An antibody Fv against a stingless bee NPC2-like protein

A phenylalanine wedged between two prolines marks the site we are looking at. It lies in a loop of the NPC2-like protein from Meliponini, near isoleucine-bearing strands and a second loop that carries a tyrosine and another proline.

Here is the target: MSKTVCELIPNTNTTIKIGFTIDKDVSKVTAVVHGIIMNISIPFPLPNPNACETADSGIQCPLKKGDTLYYKNTLTVLKSYPKVNVIVKWQLKDENNEDIICVLIPSRIK

And here is the starting Fv: VH: EVQLVESGGGLVQPGGSLRLSCAASGFTFTYYAMHWVRQAPGKGLEWVAAINSEDGKTYYADSVKGRFTISADTSKNTAYLQMNSLRAEDTAVYYCSRYSFYPSEAVWGQGTLVTVSS VL: DIQMTQSPSSLSASVGDRVTITCRASQDISDLLAWYQQKPGKAPKLLIYSADNLKSGVPSRFSGSRSGTDFTLTISSLQPEDFATYYCQQTWDAPWTFGQGTKVEIK

In silico complex, binder last:
Amino acid sequence: MSKTVCELIPNTNTTIKIGFTIDKDVSKVTAVVHGIIMNISIPFPLPNPNACETADSGIQCPLKKGDTLYYKNTLTVLKSYPKVNVIVKWQLKDENNEDIICVLIPSRIK
Amino acid sequence: EVQLVESGGGLVQPGGSLRLSCAASGFTFTYYAMHWVRQAPGKGLEWVAAINSEDGKTYYADSVKGRFTISADTSKNTAYLQMNSLRAEDTAVYYCSRYSFYPSEAVWGQGTLVTVSS
Amino acid sequence: DIQMTQSPSSLSASVGDRVTITCRASQDISDLLAWYQQKPGKAPKLLIYSADNLKSGVPSRFSGSRSGTDFTLTISSLQPEDFATYYCQQTWDAPWTFGQGTKVEIK
């Protein structure tokens, strides 16, 4: 299988969409993001990490076991970001800070 | 307003231990990394250690590996540097700073002095 | 470990002079290089991030540039308040090393 690299273009917006099926009841969904460069994990603070309170996130809490959901978030790619290959680690966490999902997105900042 | 306040510095004998604290306010601590940087009197800056607050992943300079332990307590918005087996060359002002993928958001504390002397 | 070789170690200049400070990385670090200013008794202050981005609030007489692994901080017209020590720092890989510093003294 070919591996797709997401190209991130400075001064543009990019949208992440993650589909998943919840395997337990969840009352809170928090997004946590890190950029991985050369095996160094660097925190990427989000302006809107609480998905339950983010408009158009695709998440309406509480979530019930068996629900199929599509999480969405749109971010601006800043010109000041370094022009590097980065693996974007995108986690959604429940109220106990345990992973609901963890997605690795190979990316290149142009 | 974003603030970092270091504390816990002081005079300690060689071989002793000391714990530094970096109390953070004005931002969501768990979404950032915390760094310790030190500066010996009359000398340059030396990076010491870092921790990602969310997952606890840590990084150390070789000069302190095995002797210093960085930690974070997200419930208290505080990072710590536990310094054991202290040596004269550890004498320095210790700064904490905030770090993330947004380098322009770097914030530094005022520093706390550690003196290791007989 | 990535070594940052900063030069000169010190310099003296007059108000109004153009001042240039350089750092060389021992390997490719892309543009992950910051410049800091430090005055006696104070914490370091970020001037330039990602090699050539001026931090908000920093005077425009400060600028940064990159050529390969060579990085330059320029002060186009030195002012009395620019008397300080300057450091570069690479943020490509741990340990996140600093250059040894350049002390700028006003003649």
């Amino acid at each position: 299988m070919s591996k797709t690299v997401c190209e991130l273009i400075p001064n543009t917006n990019t949208t992440i969409k993650i589909g998943f099926t919840i395997d337990k009841d969840v009352s809170k969904v928090t997004a946590v993001v890190h950029g991985i460069i050369m095996n160094i994990s660097i925190p990427f603070p989000l302006p809107n990490p609480n998905a339950c309170e983010t408009a158009d996130s695709g998440i309406q809490c509480p979530l019930k076991k068996g629900d199929t959901l599509y999480y969405k978030n749109t971010l601006t790619v800043l010109k000041s970001y370094p022009k590097v290959n980065v693996i974007v680690k995108w986690q959604l966490k429940d109220e106990n800070n345990e992973d609901i999902i963890c997605v690795l997105i190979p990316s290149r900042i142009k | 307003e974003v603030q970092l306040v270091e504390s816990g510095g002081g005079l300690v004998q060689p071989g002793g231990s000391l714990r530094l604290s970096c109390a953070a306010s004005g931002f969501t601590f768990t979404y950032y990394a915390m760094h310790w940087v030190r500066q010996a009197p009359g000398k340059g800056l030396e990076w010491v250690a870092a921790i990602n607050s969310e997952d606890g992943k840590t990084y150390y300079a070789d000069s302190v590996k095995g002797r210093f332990t960085i930690s974070a307590d997200t419930s208290k918005n505080t990072a710590y540097l536990q310094m054991n087996s202290l040596r004269a060359e550890d004498t320095a002002v210790y700064y904490c700073s905030r770090y993330s993928f947004y380098p322009s958001e770097a914030v530094w504390g005022q520093g706390t002095l550690v003196t290791v002397s007989s | 470990d990535i070594q940052m070789t900063q030069s000169p170690s010190s310099l003296s200049a007059s108000v109004g002079d153009r001042v240039t400070i350089t750092c060389r990385a021992s390997q490719d670090i892309s543009d992950l290089l910051a410049w800091y200013q430090q005055k006696p008794g104070k914490a370091p202050k970020l001037l330039i991030y990602s090699a050539d981005n001026l931090k908000s609030g920093v005077p425009s007489r400060f600028s940064g540039s990159r050529s390969g692994t060579d990085f330059t901080l320029t002060i186009s017209s030195l002012q009395p308040e620019d008397f300080a020590t300057y450091y570069c720092q690479q943020t490509w890989d741990a340990p996140w090393t600093f250059g040894q510093g350049t002390k700028v003294e006003i003649k």

Every structure and every change in binding here is predicted, and none is measured. Numbering runs sequentially along each chain. Antibody residues carry VH or VL, and unlabelled residues are the target's. Each mutant is built on the best design so far, the incumbent, and compared with it.

We begin with VH A33L and VH S104P, which together give a better predicted binder and become the incumbent. In CDR-H1, the alanine rests on Pro43, whereas the leucine grazes Ile40, Ser41 and Pro43. VH position 104, in CDR-H3, has no lasting contact either way. VL Asp93 picks up Met38, while VH Tyr102 loses its packing and hydrogen bond at Pro45. These contacts hardly explain the gain, though proline may stiffen the loop.

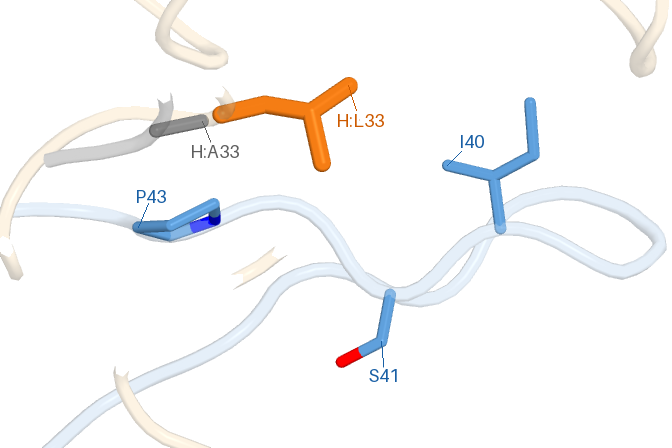
VH A33L beside Ile40, Ser41 and Pro43, with the old side chain gray, the new one orange and target residues blue. Here and below, any dashes link polar atoms that lie close in one sampled model; the text goes by what most predictions agree on, which may be fewer bonds.

VH L33I with VL L32I is predicted to bind much more weakly. The VH isoleucine settles on Ile42, the VL isoleucine keeps Pro82 and Val84 but misses Ile37, and VH Phe101 loses Ile109. Branching close to the backbone may shift the fit, but we cannot say which substitution is responsible.

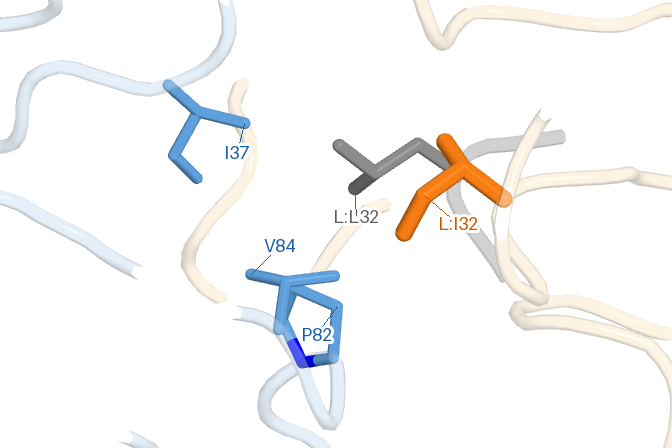
VL L32I with Ile37, Pro82 and Val84.

VH L33W with VL S30T is strongly disfavored by the calculation. No reliable arrangement of the complex emerges. Tryptophan may be too bulky for the space beside Ile40 and Pro43, and threonine may disturb the hydrogen bond from VL Ser30, in CDR-L1, to the Lys83 backbone.

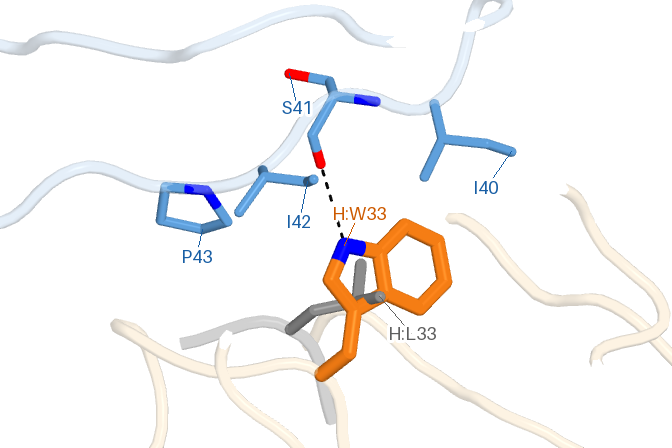
VH L33W beside Ile40, Ser41, Ile42 and Pro43.

VH Y31F with VL S30I is expected to be a far weaker binder. Its placement is also uncertain, so we have only the old contacts to go on. The ring against Pro45 loses its hydroxyl, and an isoleucine side chain cannot reproduce the serine's bond to Lys83.

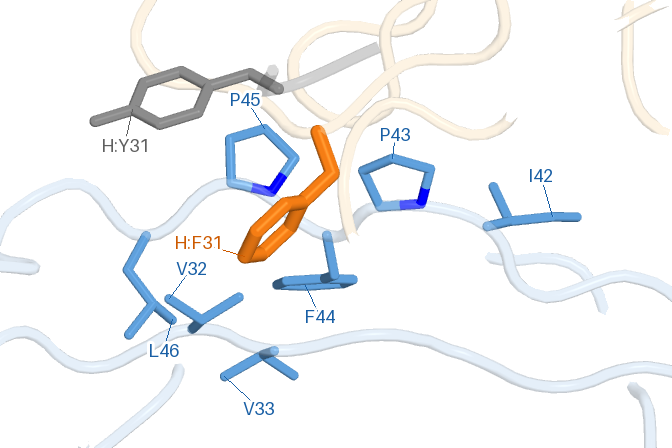
VH Y31F laid onto the incumbent's pose, near Val32, Pro43, Phe44 and Pro45.

VH K57S with VH Y99S is predicted to strengthen binding, and we carry both forward. The lysine, in CDR-H2, sits close to Lys89, so removing it plausibly relieves repulsion between positive charges. The tyrosine, in CDR-H3, gives up its contact with Ile42, while nearby VH Phe101 gains Gly35. Neither serine holds on to the target, so any benefit looks indirect.

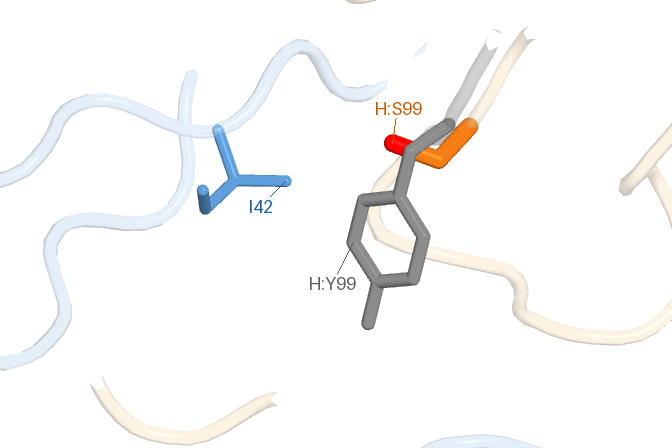
VH Y99S next to Ile42.

VH S100G with VL Y49F makes a much poorer predicted binder. The CDR-H3 serine lies against Pro45, whereas glycine only brushes Ile42 and Pro43, and VH Phe101 slips off Gly35. The VL framework ring meets Ser80 with or without its hydroxyl. A loosened CDR-H3 is one reasonable reading.

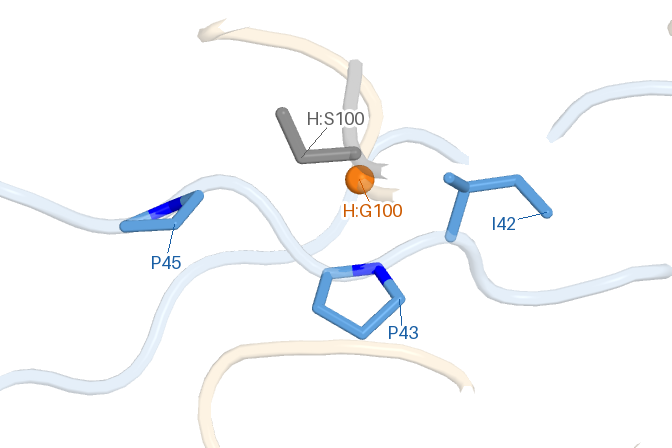
VH S100G with Ile42, Pro43 and Pro45.

VH N52S with VL S50I is predicted to weaken binding. The CDR-H2 asparagine hydrogen-bonds to His34 and the Ser41 backbone, and the shorter serine reaches neither. In CDR-L2, isoleucine turns a glancing contact into packing on Tyr81 and Pro82, apparently without making up the loss.

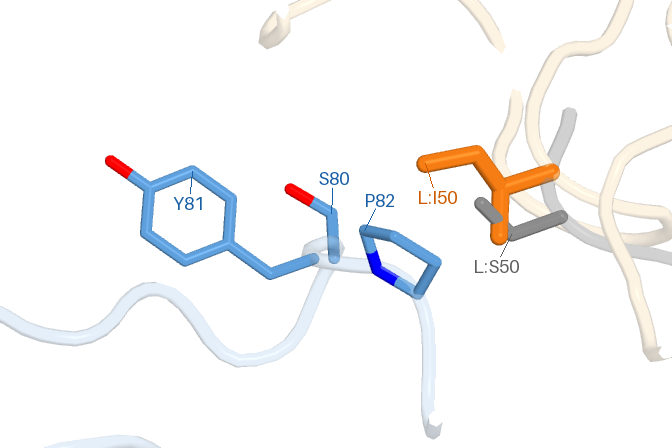
VL S50I beside Ser80, Tyr81 and Pro82.

VH Y59G with VL L32F is heavily disfavored by the calculation. Glycine removes the CDR-H2 ring that covers Ile40, while phenylalanine keeps the leucine's partners, Ile37, Pro82 and Val84. Uncovering a hydrophobic side chain is a likely cost, although the added bulk in VL may matter too.

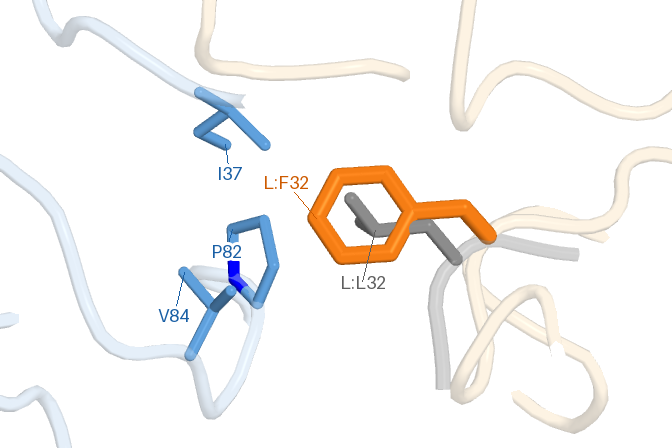
VL L32F against Ile37, Pro82 and Val84.

VH Y31D with VH Y102F is predicted to bind more tightly, making this mutant the incumbent. Aspartate keeps the CDR-H1 contact with Pro45, so that contact needs no ring. In CDR-H3, phenylalanine stays on Tyr81 but leaves Leu78 and Ser80. Shedding a hydroxyl could make burial cheaper, but no new partner at either position accounts for the improvement.

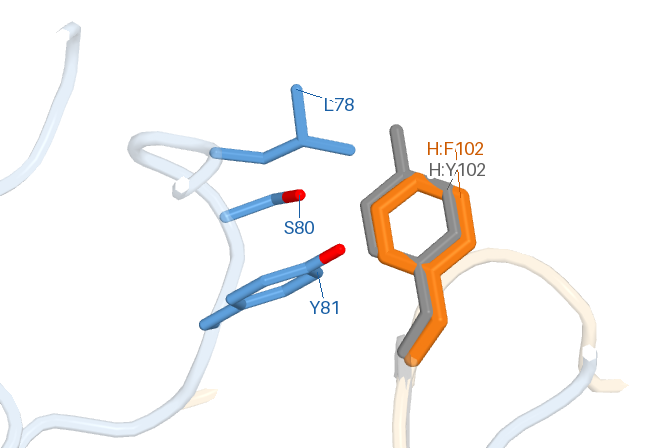
VH Y102F with Leu78, Ser80 and Tyr81.

VH S100M with VH F101D is expected to be a much weaker binder, and the complex cannot be modelled with confidence. In the incumbent, VH Phe101 fills a pocket lined by Gly35, Ile37, Ile42, Phe44, Pro82, Val86 and Ile109. Aspartate would bring a charge into that oily hollow, probably at great cost, whatever the methionine does near Pro45.

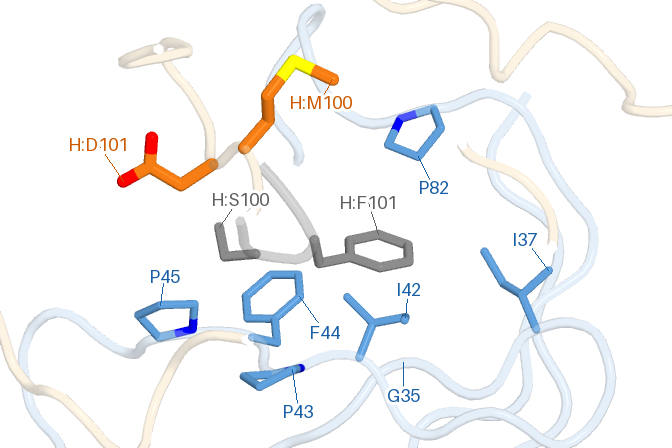
VH F101D and VH S100M laid onto the incumbent's pose, among Ile37, Ile42, Phe44, Pro45 and Pro82.

VH L33R with VH D55E is predicted to weaken binding sharply. Arginine trades Pro43 for Ile42 and a hydrogen bond to the Ser41 backbone. Where aspartate only skims Ser41, glutamate bonds to it, touches His34 and forms a salt bridge with Lys89. Yet VH Phe101 loses Gly35 and Val86, and VH Tyr32 loses Pro45. New polar bonds, which must compete with water, may be poor payment for that packing.

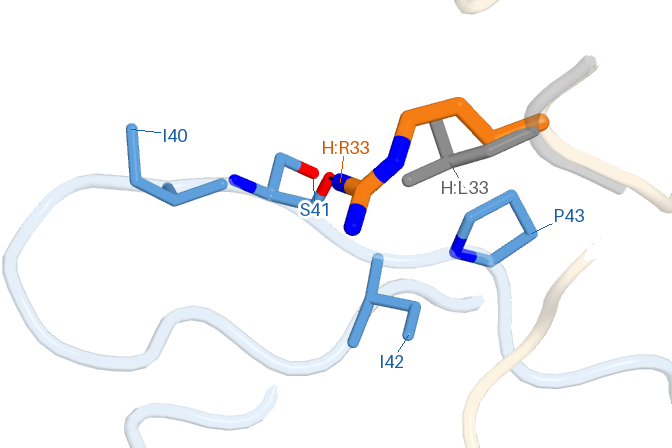
VH L33R beside Ile40, Ser41, Ile42 and Pro43.

VH Y32F with VH N52S is a far poorer predicted binder. The CDR-H1 ring leaves Pro45 and scarcely reaches Pro43, and serine again drops the bonds to His34 and Ser41. Two setbacks sharing VH N52S suggest that the asparagine matters, although neither isolates it.

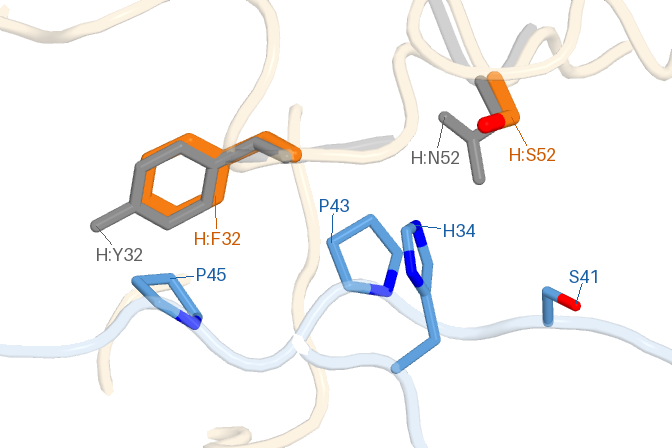
VH N52S and VH Y32F with His34, Ser41, Pro43 and Pro45.

VH Y59R with VH S100R leaves predicted binding about level, so the incumbent stays. The first arginine exchanges packing on Ile40 for a hydrogen bond to the Asn39 backbone, and the second retains Pro45. Both positions seem able to take a long side chain, unless a gain at one hides a loss at the other.

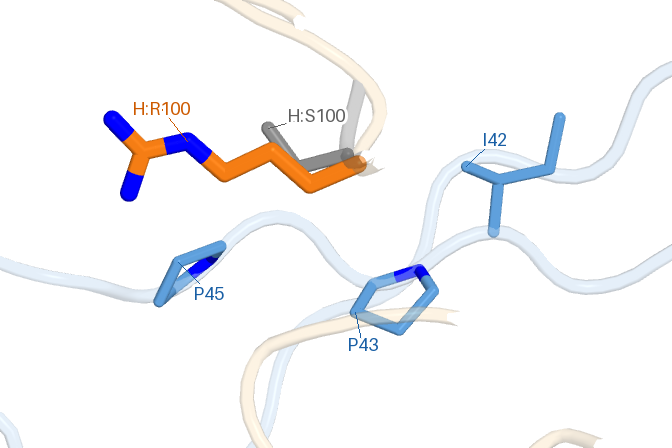
VH S100R near Ile42, Pro43 and Pro45.

VH D31Y with VL S30Y is disfavored by the calculation. The restored VH tyrosine meets Pro45 just as aspartate does, while the VL tyrosine forfeits the bond to Lys83 and finds no replacement. The cost could come from that lost bond, from undoing the earlier substitution, or from both.

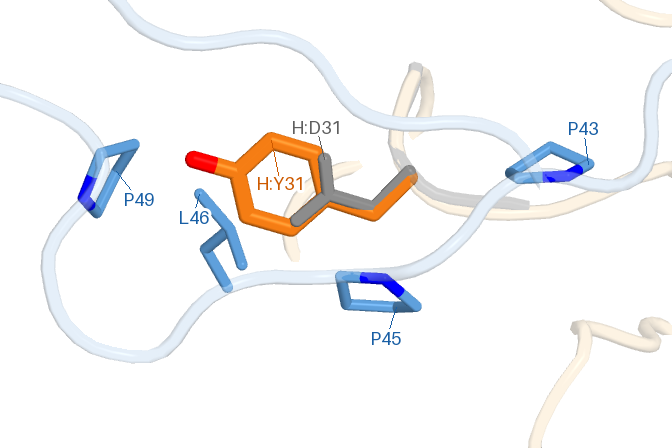
VH D31Y with Pro43, Pro45, Leu46 and Pro49.

VH E54I with VH F101I is predicted to bind far more weakly. In CDR-H2, isoleucine keeps His34 but loses Val32 and the salt bridge to Lys93. In the pocket, isoleucine preserves the backbone hydrogen bond with Pro43 but falls short of Pro82, Val86 and Ile109. VH Phe102 takes up some of that surface, seemingly too little to offset the combined losses.

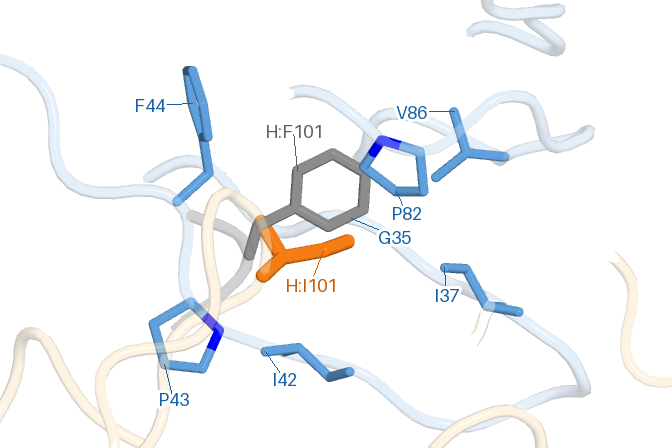
VH F101I among Gly35, Ile37, Ile42, Phe44, Pro82 and Val86.

VL S50P with VL D93K makes little difference to predicted binding and is not kept. Proline sits more firmly on Pro82 than serine does, while the CDR-L3 lysine has only a faint hold on the aspartate's partner, Met38. These small shifts may cancel.

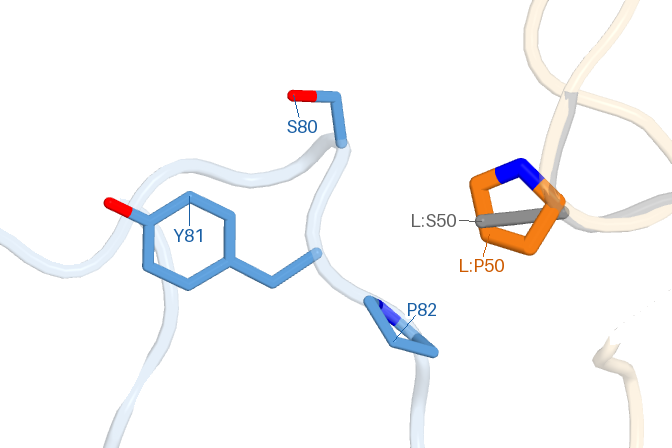
VL S50P beside Ser80, Tyr81 and Pro82.

VL L32I with VL N53W is neither favored nor disfavored by the calculation, and the incumbent stands. Tryptophan lies on Lys79 and Ser80, where asparagine only grazes Lys79, with no evident net reward. Isoleucine this time keeps Ile37 along with Pro82 and Val84. That hints that its earlier setback owes more to VH L33I, though the backgrounds differ.

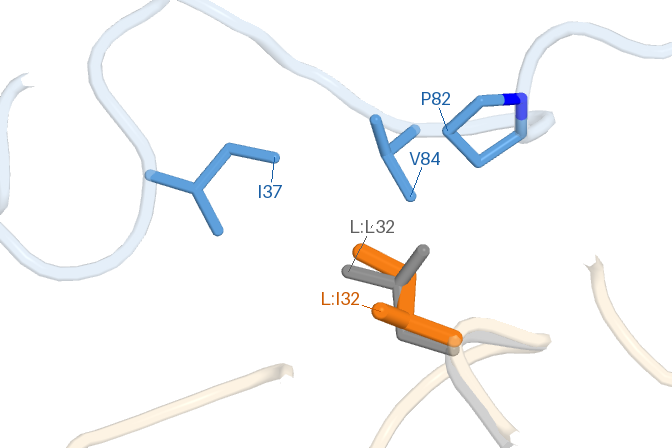
VL L32I against Ile37, Pro82 and Val84.

The best design overall therefore carries Y31D, A33L, K57S, Y99S, Y102F and S104P, all in VH. It is a far better predicted binder than the start, and its interface is modelled with confidence.

Its sequence is: VH: EVQLVESGGGLVQPGGSLRLSCAASGFTFTDYLMHWVRQAPGKGLEWVAAINSEDGSTYYADSVKGRFTISADTSKNTAYLQMNSLRAEDTAVYYCSRSSFFPPEAVWGQGTLVTVSS VL: DIQMTQSPSSLSASVGDRVTITCRASQDISDLLAWYQQKPGKAPKLLIYSADNLKSGVPSRFSGSRSGTDFTLTISSLQPEDFATYYCQQTWDAPWTFGQGTKVEIK

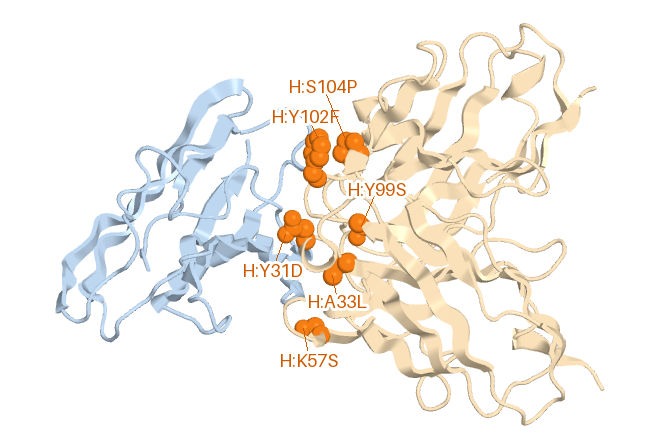
The whole final complex, with the target pale blue, the binder pale orange and side chains that differ from the start as orange spheres.

So what does this target want? Because the substitutions come in pairs, each preference is an inference. The predictions favor a large hydrophobic ring at VH position 101, filling the pocket beside Phe44 while its backbone bonds to Pro43. Around it they favor nonpolar packing: VH Phe102 on Tyr81, VH Leu33 on Pro43, VH Tyr32 on Pro45, VH Tyr59 on Ile40, and an aliphatic side chain at VL position 32 across Ile37, Pro82 and Val84. The polar anchors to keep are VH Asn52 for His34 and Ser41, VH Glu54 for Lys93, and VL Ser30 for the Lys83 backbone. Small neutral residues suit VH positions 57 and 99.

The predictions argue against a charged or smaller residue in the pocket, glycine at VH position 59 or 100, and isoleucine, tryptophan or arginine at VH position 33. Extra contacts around the rim bring no clear predicted gain, least of all when the central phenylalanine loses some of its own.